# A nanobody at the helix and strand edge of a hibernation factor

An arginine juts from a helix of the target, a ribosome hibernation-promoting factor of the HPF/YfiA family from Gammaproteobacteria. Beside that helix lies a beta strand whose edge can pair with a binder's backbone. Every structure and outcome here is a computed prediction, and none was measured in an experiment.

Target: MDVTDALRDYVGEKLSRLERHFDKITNVQVIMEVEKLKQKIEATLRIAGGEIVANAEHEDMYAAIDLLIDKLDRQ

Starting nanobody: QVQLVESGGGLVQPGGSLRLSCAASGSISVPYSMGWYRQAPGEQRESVASMIDSGRTNYADSVKGRFTISRDNAKNTVALQMNSLKPEDTAVYYCHAIDPAGFIEISYWGQGTQVTVSS

Structure prediction before any mutation:
């Protein structure tokens, strides 16, 4: 499995759990960026009534994704 | 970890040429779209050129006829040939890749390479 396939699957699995908390997610834009030792991620969720944005960073991209999901889950 | 790494930037005189290259690190799937954006100081980041995996290209009006995007899907690389450069082309050039999956659109950005066109 390619790294991007694994990341996409991981993000998709985590975000599907958020559908319980938000009215009909129609689109998710995820931006991933590497800056030396930092893995940065930002997500914009399009939902009924608007957009929700969150961002996180960590040395490991999977950990950054976990932090991002936690932030979105608390909204 | 996936990283887009730009190269080929530098200082060039008006009318000159530069070739930018961007390679994706690691074992990655072929992105749907790869391309280039640029950002001059005090300006918003703007699209310069893009190419989807089937070969269809899109160019900003300001660069049509002067810039040519090319892509090697086997190596997950994209290049931008910049000819007849003008001072207005001075900017940081960013590699960008898009990997959509259903309702999720994942994009990756490089850290940028400086292109300066000056006498």
């Amino acid at each position: 499995m390619d790294v991007t396939d694994a990341l996409r699957d991981y993000v998709g699995e985590k975000l599907s759990r958020l559908e319980r908390h938000f009215d009909k997610i129609t689109n998710v834009q995820v931006i991933m960026e590497v800056e030396k030792l930092k893995q940065k991620i930002e997500a914009t969720l399009r939902i009924a009534g608007g957009e929700i944005v969150a961002n996180a960073e960590h040395e490991d991209m999977y950990a950054a994704i976990d932090l991002l999901i936690d932030k979105l889950d608390r909204q | 970890q996936v990283q887009l790494v730009e190269s080929g930037g530098g200082l060039v005189q008006p009318g000159g040429s530069l070739r930018l290259s961007c390679a994706a690190s690691g074992s990655i799937s072929v992105p749907y779209s790869m391309g280039w954006y640029r950002q001059a100081p005090g300006e918003q980041r703007e699209s310069v050129a893009s190419m989807i995996d089937s070969g269809r290209t899109n160019y900003a009006d300001s660069v049509k006829g002067r810039f040519t995007i090319s892509r090697d899907n086997a190596k997950n690389t994209v290049a931008l040939q910049m000819n007849s450069l003008k001072p207005e082309d001075t900017a940081v050039y960013y590699c960008h890749a898009i990997d959509p999956a259903g309702f999720i659109e994942i994009s990756y950005w490089g850290q940028g390479t400086q292109v300066t066109v000056s006498s």

Numbering is sequential along each chain, not by an antibody scheme, and mutations always refer to the binder. Initially, the binder's CDR3 loop pairs with target Val28, Val30 and Met32, its Asp99 forms a salt bridge with target Arg8, and CDR1 meets target Asp2, Val3 and Thr4. Each variant is built from and compared with the current lead, at first the starting nanobody.

## CDR3 along the strand

What does A101S+F103R+E105F do in CDR3?

Prediction: It binds worse by the model, which finds no reliable pose. In the lead, binder Ala101 touches target Arg8, while binder Phe103 and Glu105 pair with the target strand. Replacing the ring against target Val28 with a charge may be costly, but the mutations cannot be separated.

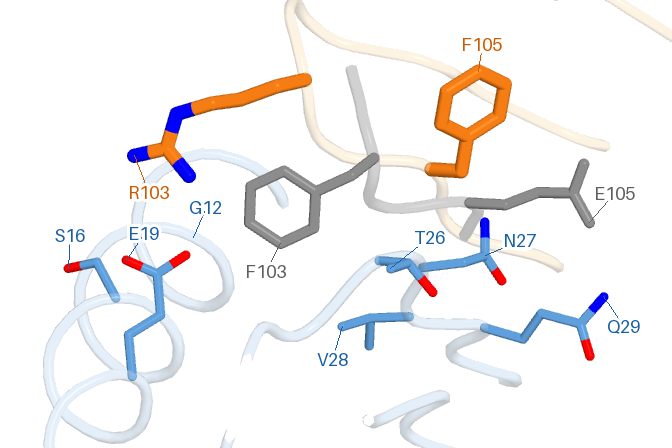
F103R and E105F near target Asn27, Val28 and Gln29, overlaid on the lead's pose, with old side chains gray, new ones orange and the target blue. Only one of the repeated predictions is pictured each time, with dashes for its possible hydrogen bonds; only those that persist from model to model count as bonds in the text.

How does S27D+I104T+I106V fare?

Prediction: It is a poorer predicted binder, with no dependable placement. Binder Ser27 had hydrogen-bonded to target Asp2, which an aspartate could repel. The binder's isoleucines had covered target Leu15, Arg8, Val30 and Met32, and their replacements offer less nonpolar surface.

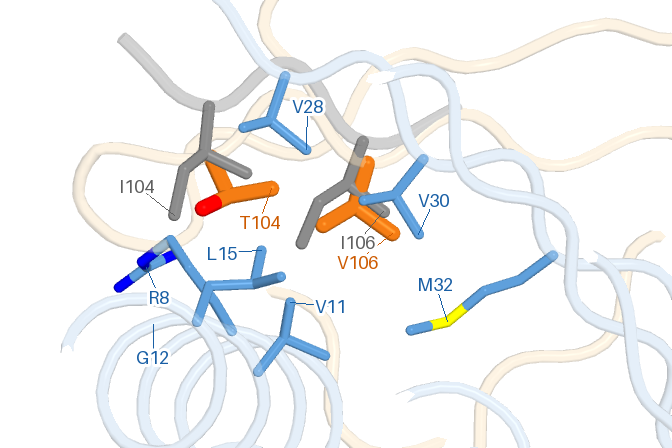
I104T and I106V overlaid on the lead's pose, near target Arg8, Leu15 and Val30.

What follows from E105M+I106P+Y108I?

Prediction: The predicted effect is negative, and the pose is uncertain. Binder position 106 lies within the stretch paired to target Val28 through Met32. Proline lacks a backbone NH and distorts strands, making it a plausible but unproven cause.

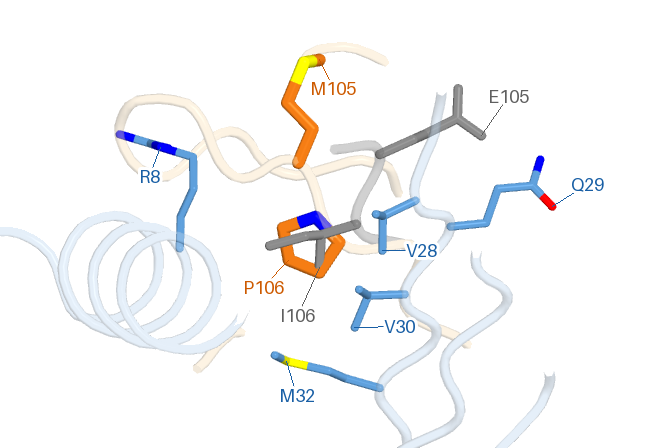
E105M and I106P overlaid on the lead's pose, near target Val28, Val30 and Met32.

## CDR1 and the helix face

Does P31L in CDR1 change anything?

Prediction: It is predicted to weaken binding, leaving no trustworthy pose. Binder Pro31 has no consistent target contact, so contacts do not explain this. Its rigidity may help shape the loop.

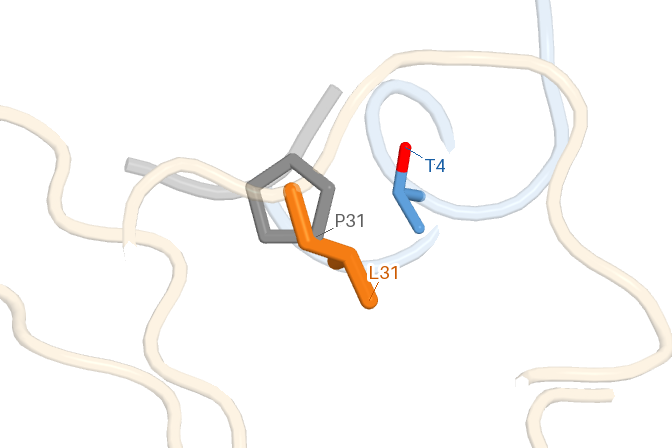
P31L with target Thr4.

What about I104L+I106F in CDR3?

Prediction: Predicted binding is about unchanged, so the lead stays. Binder residue 104 moves from target Leu15 to Val28, and the new Phe106 adds target Val11 to the old contacts with Arg8, Val30 and Met32. Binder Ser29 loses its bonds to target Thr4. This surface seems to tolerate other hydrophobic shapes.

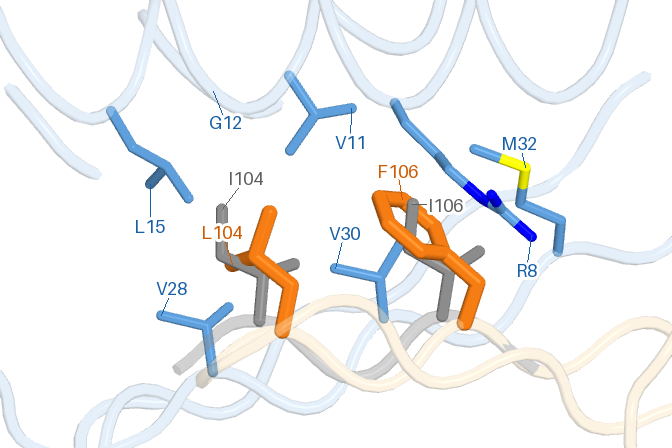
I104L and I106F among target Arg8, Val11, Leu15, Val28 and Met32.

How does S27R+I28K+I106H compare?

Prediction: It is less likely to bind, by the model, and cannot be placed with confidence. Positive charges replace the binder's serine at target Asp2 and isoleucine on target Thr4, while a polar ring replaces the isoleucine on target Val30 and Met32. Lost hydrophobic packing may outweigh any attraction to the aspartate.

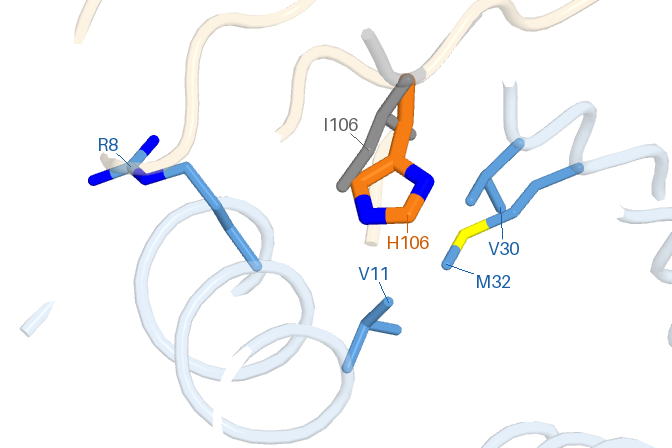
I106H overlaid on the lead's pose, near target Arg8, Val11, Val30 and Met32.

What is the effect of S27L+S107N+Y108N?

Prediction: It is predicted to bind worse, with no clear pose. Leucine cannot reproduce binder Ser27's side-chain bond to target Asp2. Asparagine, generally a poor strand former, enters where binder Ser107 pairs with the target strand and Tyr108 rests on target Thr4 and Met32. Any of these could contribute.

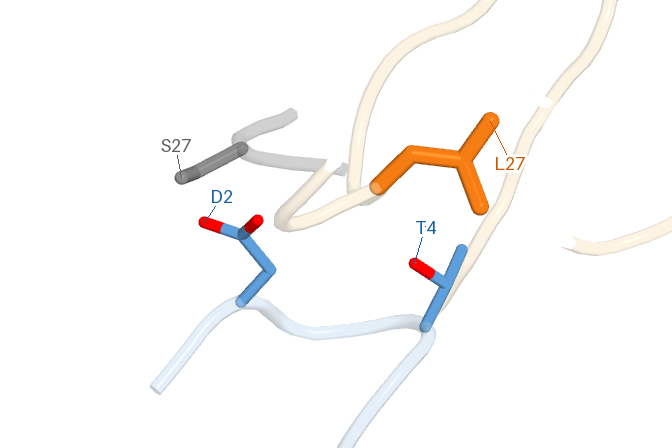
S27L overlaid on the lead's pose, near target Asp2 and Thr4.

And S29R+F103G+E105F?

Prediction: This is a poorer predicted binder, and its position is unresolved. It removes binder Ser29's hydroxyl from target Thr4 and Phe103's ring from target Val28. Glycine may also loosen the paired stretch that includes binder position 105.

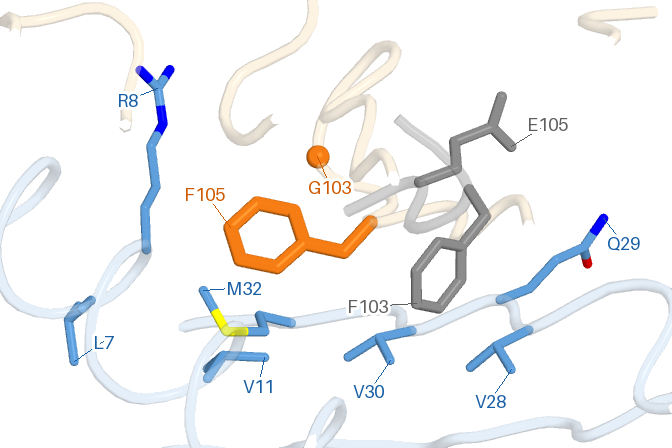
E105F and F103G with target Arg8, Val28 and Val30.

## The C-terminal end of CDR3

What does Y108I do alone?

Prediction: It is predicted to bind far better and becomes the current lead. Binder Tyr108 lay on target Thr4 and Met32, whereas Ile108 meets target Val34. The pairing slides along the strand, bringing binder Ser107 opposite target Met32 and Val34, and the backbones of binder Asp99 and Ala101 gain hydrogen bonds to target Arg8. Isoleucine's strand preference and smaller bulk may allow this fit. Its earlier appearance alongside E105M+I106P shows how companions can mask a useful mutation.

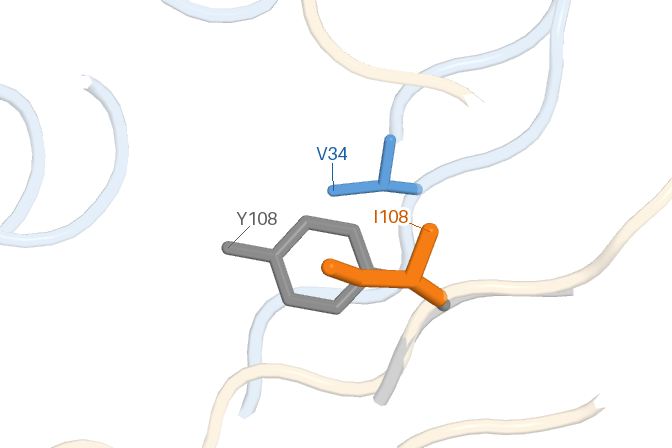
Y108I beside target Val34, with the old binder overlaid on the new pose.

What happens with A101S+S107Y?

Prediction: The pair is predicted to strengthen binding and is carried forward in the current lead. Binder Tyr107 lies across target Gln29 and Ile31, adding side-chain packing where serine offered only backbone bonds, and its pairing returns to target Val30 and Met32. Binder Ser101 only grazes target Arg8, to which alanine's backbone had bonded. The ring seems the likelier contributor, though it is not isolated.

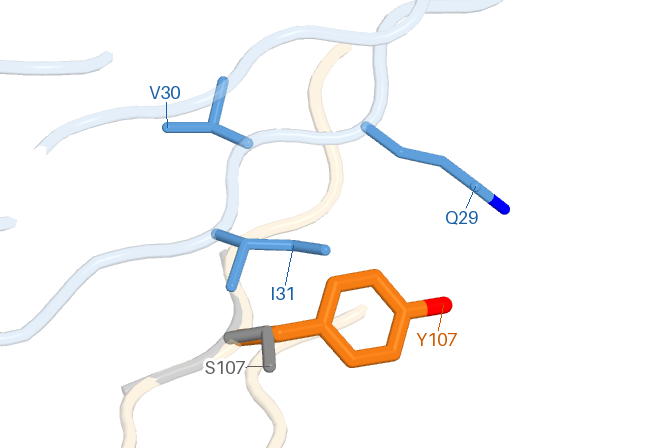
S107Y beside target Gln29, Val30 and Ile31, with the old binder overlaid on the new pose.

## The two faces of the paired strand

How does S27N+I104K fare?

Prediction: It is predicted to bind far worse, in a different pose. Binder residue 27 loses its backbone pairing with target Val3. Binder Ile104 had nestled against target Arg8 and Val11, but lysine turns up at target Gln29 and Ile31. A positive charge probably suits neither the arginine nor the nonpolar patch beside it.

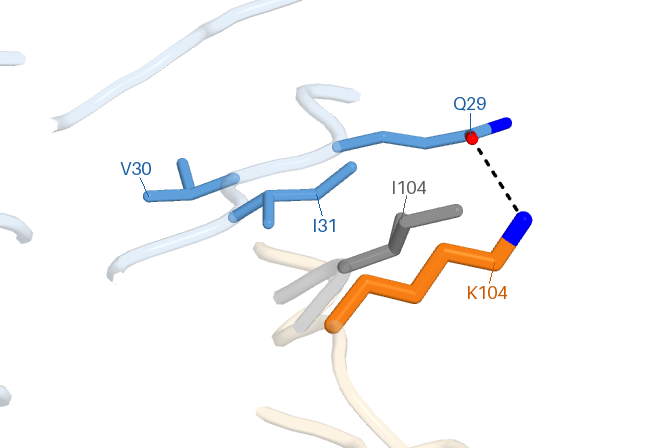
I104K near target Gln29, Val30 and Ile31, with the old binder overlaid on the new pose.

What comes of S29G+F103G+Y107S?

Prediction: The predicted effect is negative. Binder residue 29 loses its side-chain bonds to target Asp2, Thr4 and Asp5. Binder Phe103's broad packing, including target Leu15, Ile25 and Val28, disappears, as does Tyr107's on target Gln29 and Ile31. The strands still pair in a shifted register, suggesting that backbone bonds cannot replace these side chains.

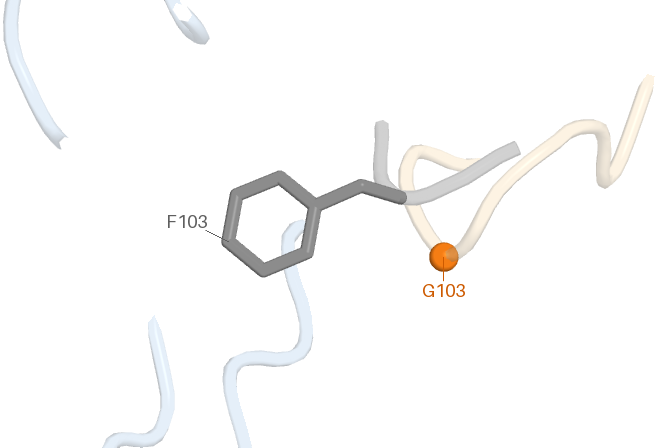
F103G, with the old binder overlaid on the new pose and no target residue near enough to draw.

Does Y107F, which removes just a hydroxyl, matter?

Prediction: It is predicted to weaken binding. The ring keeps its contacts with target Gln29 and Ile31 and the same backbone pairing, so local contacts offer no explanation. Farther away, binder Gln1 trades target Val34 and Leu37 for Gln39. A ring with a polar group may suit this position better.

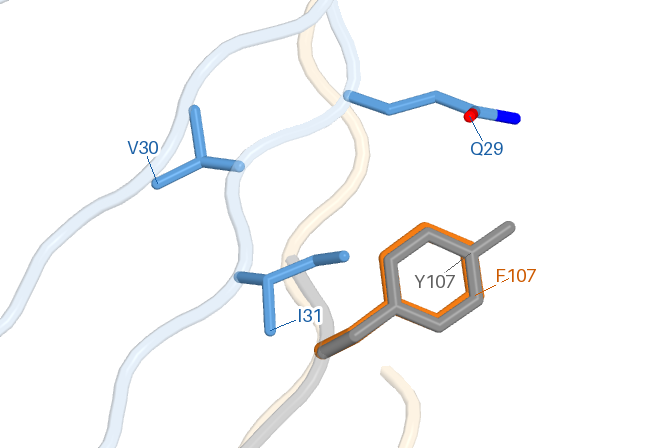
Y107F beside target Gln29, Val30 and Ile31.

What does S27E+E105L+I108S do?

Prediction: It is far less likely to bind, by the model, and docks differently. Binder residue 27 leaves target Val3, perhaps repelled by nearby Asp2. Binder Glu105 had hydrogen-bonded to target Asn27 and Gln29, while leucine lies on target Arg8 and Met32 instead. Binder residue 108 goes from brushing target Thr4 and Met32 to bonding with Asn27. The blame cannot be apportioned.

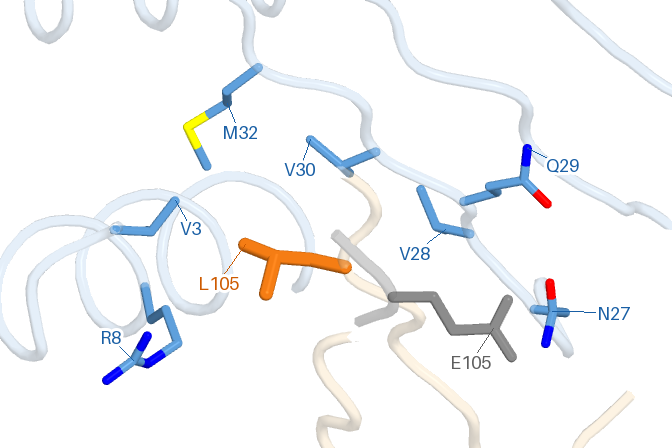
E105L with target Arg8, Asn27, Gln29 and Met32.

How does E105A+Y107G compare?

Prediction: It is a far poorer predicted binder. Both binder positions keep backbone pairing, displaced toward target Val34, but the glutamate's bonds to target Asn27 and Gln29 and the tyrosine's cover of target Ile31 are gone. These side chains probably help hold the strand in place, and glycine adds flexibility.

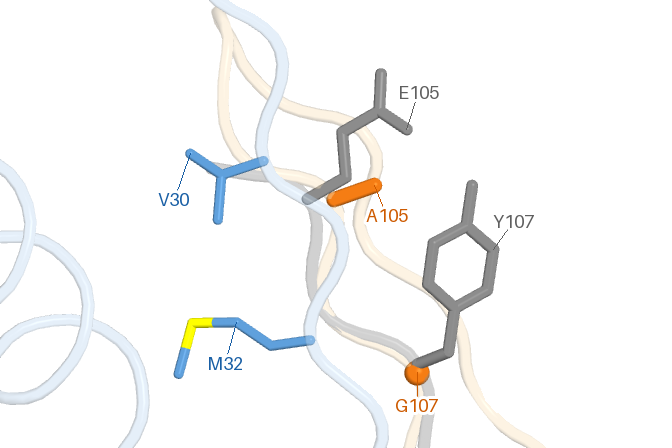
E105A and Y107G near target Val30 and Met32, with the old binder overlaid on the new pose.

## Around target Arg8

What is the effect of S101G?

Prediction: The predicted effect is neutral, and the lead keeps its serine. Either binder residue makes only glancing contact with target Arg8, suggesting that this side chain contributes little here.

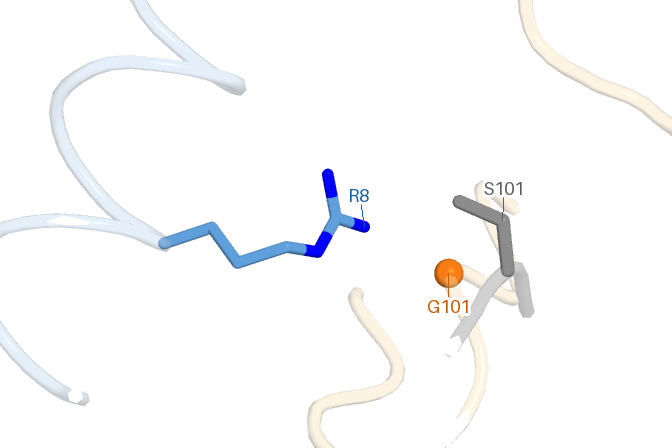
S101G beside target Arg8.

What about S29Q+I104V+I106V?

Prediction: It is predicted to bind far worse. Binder Gln29 still reaches target Asp2 and Asp5 but loses serine's bonds to Thr4. Both binder valines touch only target Arg8: position 104 gives up target Val11 and its backbone bond to Arg8, and position 106 gives up target Thr4 and Leu7. Shortening both may leave the helix poorly covered.

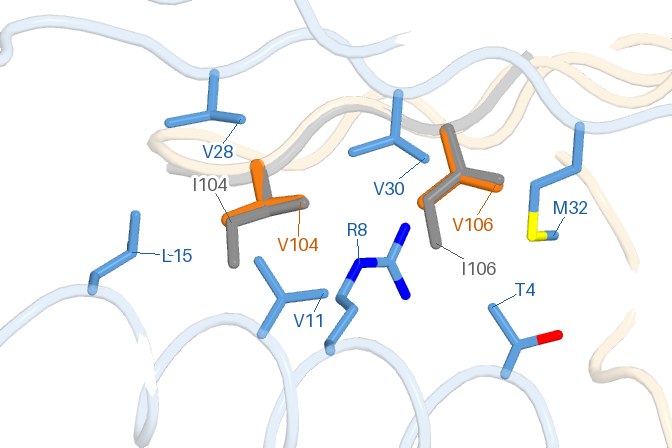
I104V and I106V with target Thr4, Arg8, Val11 and Val30.

How does T57A+I104V+Y107H fare?

Prediction: It is a better predicted binder, and all three mutations enter the current lead. The pose shifts. Binder Val104 keeps the backbone bond to target Arg8 and trades target Val11 for Val30 and Met32, while binder Phe103 takes up target Val11 and Gly12. Binder His107 leaves tyrosine's site on target Gln29 and Ile31 to rest on Glu33, a plausible partner for a polar ring, and pairs with Met32 and Val34. Binder position 57, in CDR2, has no lasting contact before or after. No mutation earns sole credit, but valine at 104 is evidently acceptable in this setting.

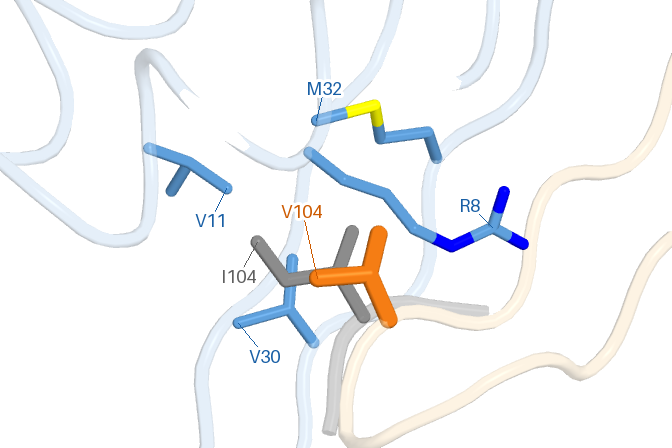
I104V among target Arg8, Val11, Val30 and Met32, with the old binder overlaid on the new pose.

Does D99E, which keeps the charge, make a difference?

Prediction: It is predicted to weaken binding. Binder Asp99 held target Arg8 through a salt bridge and a backbone bond. The longer glutamate loses both, resting on target Thr4 near the like charge of Asp2. Binder Ser101 and Val104 also lose their backbone bonds to Arg8, though Ser101 gains other contacts with it. Reach appears to matter as well as charge.

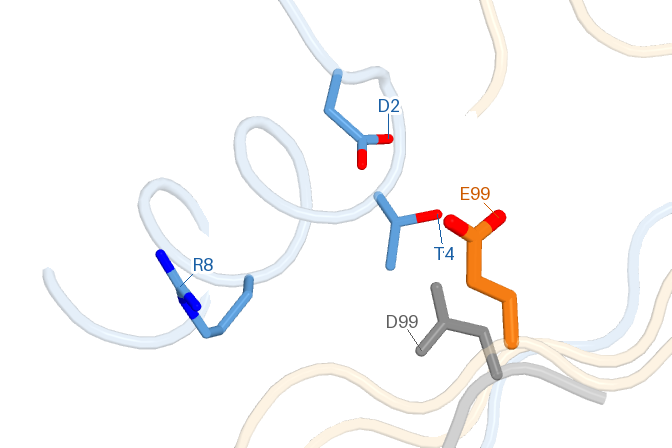
D99E with target Asp2, Thr4 and Arg8.

## What the target wants

The best design carries T57A+A101S+I104V+S107H+Y108I relative to the start. It is predicted to bind far better than the starting nanobody, with a confidently modelled interface.

Final nanobody: QVQLVESGGGLVQPGGSLRLSCAASGSISVPYSMGWYRQAPGEQRESVASMIDSGRANYADSVKGRFTISRDNAKNTVALQMNSLKPEDTAVYYCHAIDPSGFVEIHIWGQGTQVTVSS

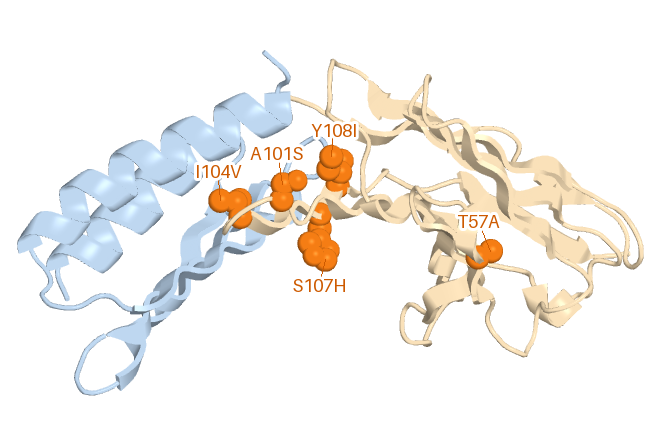
The final complex, with the target pale blue, the binder pale orange and side chains that differ from the start as orange spheres.

The predictions favor a CDR3 that pairs with target Val30, Met32 and Val34 and surrounds target Arg8. That arginine is best met by aspartate at binder position 99, supported by backbone bonds from 99, 101 and 104. Hydrophobic side chains at binder 103, 104 and 106 cover the helix and adjoining strand, with phenylalanine, valine and isoleucine in the best design. Isoleucine at binder 108, against target Val34, gives the clearest single predicted gain. Binder 107 favors a ring with a polar group, and every lead keeps glutamate at 105. In CDR1, the predictions favor keeping the serines at 27 and 29 near target Asp2, along with Ile28 and Pro31.

The changes to avoid are a longer acid at binder 99, phenylalanine in place of tyrosine at 107, and leucine at 31. With less certainty, since they came in combinations, the predictions also disfavor proline or glycine in the paired strand, charged or polar residues at its hydrophobic positions, and shortening 104 and 106 together.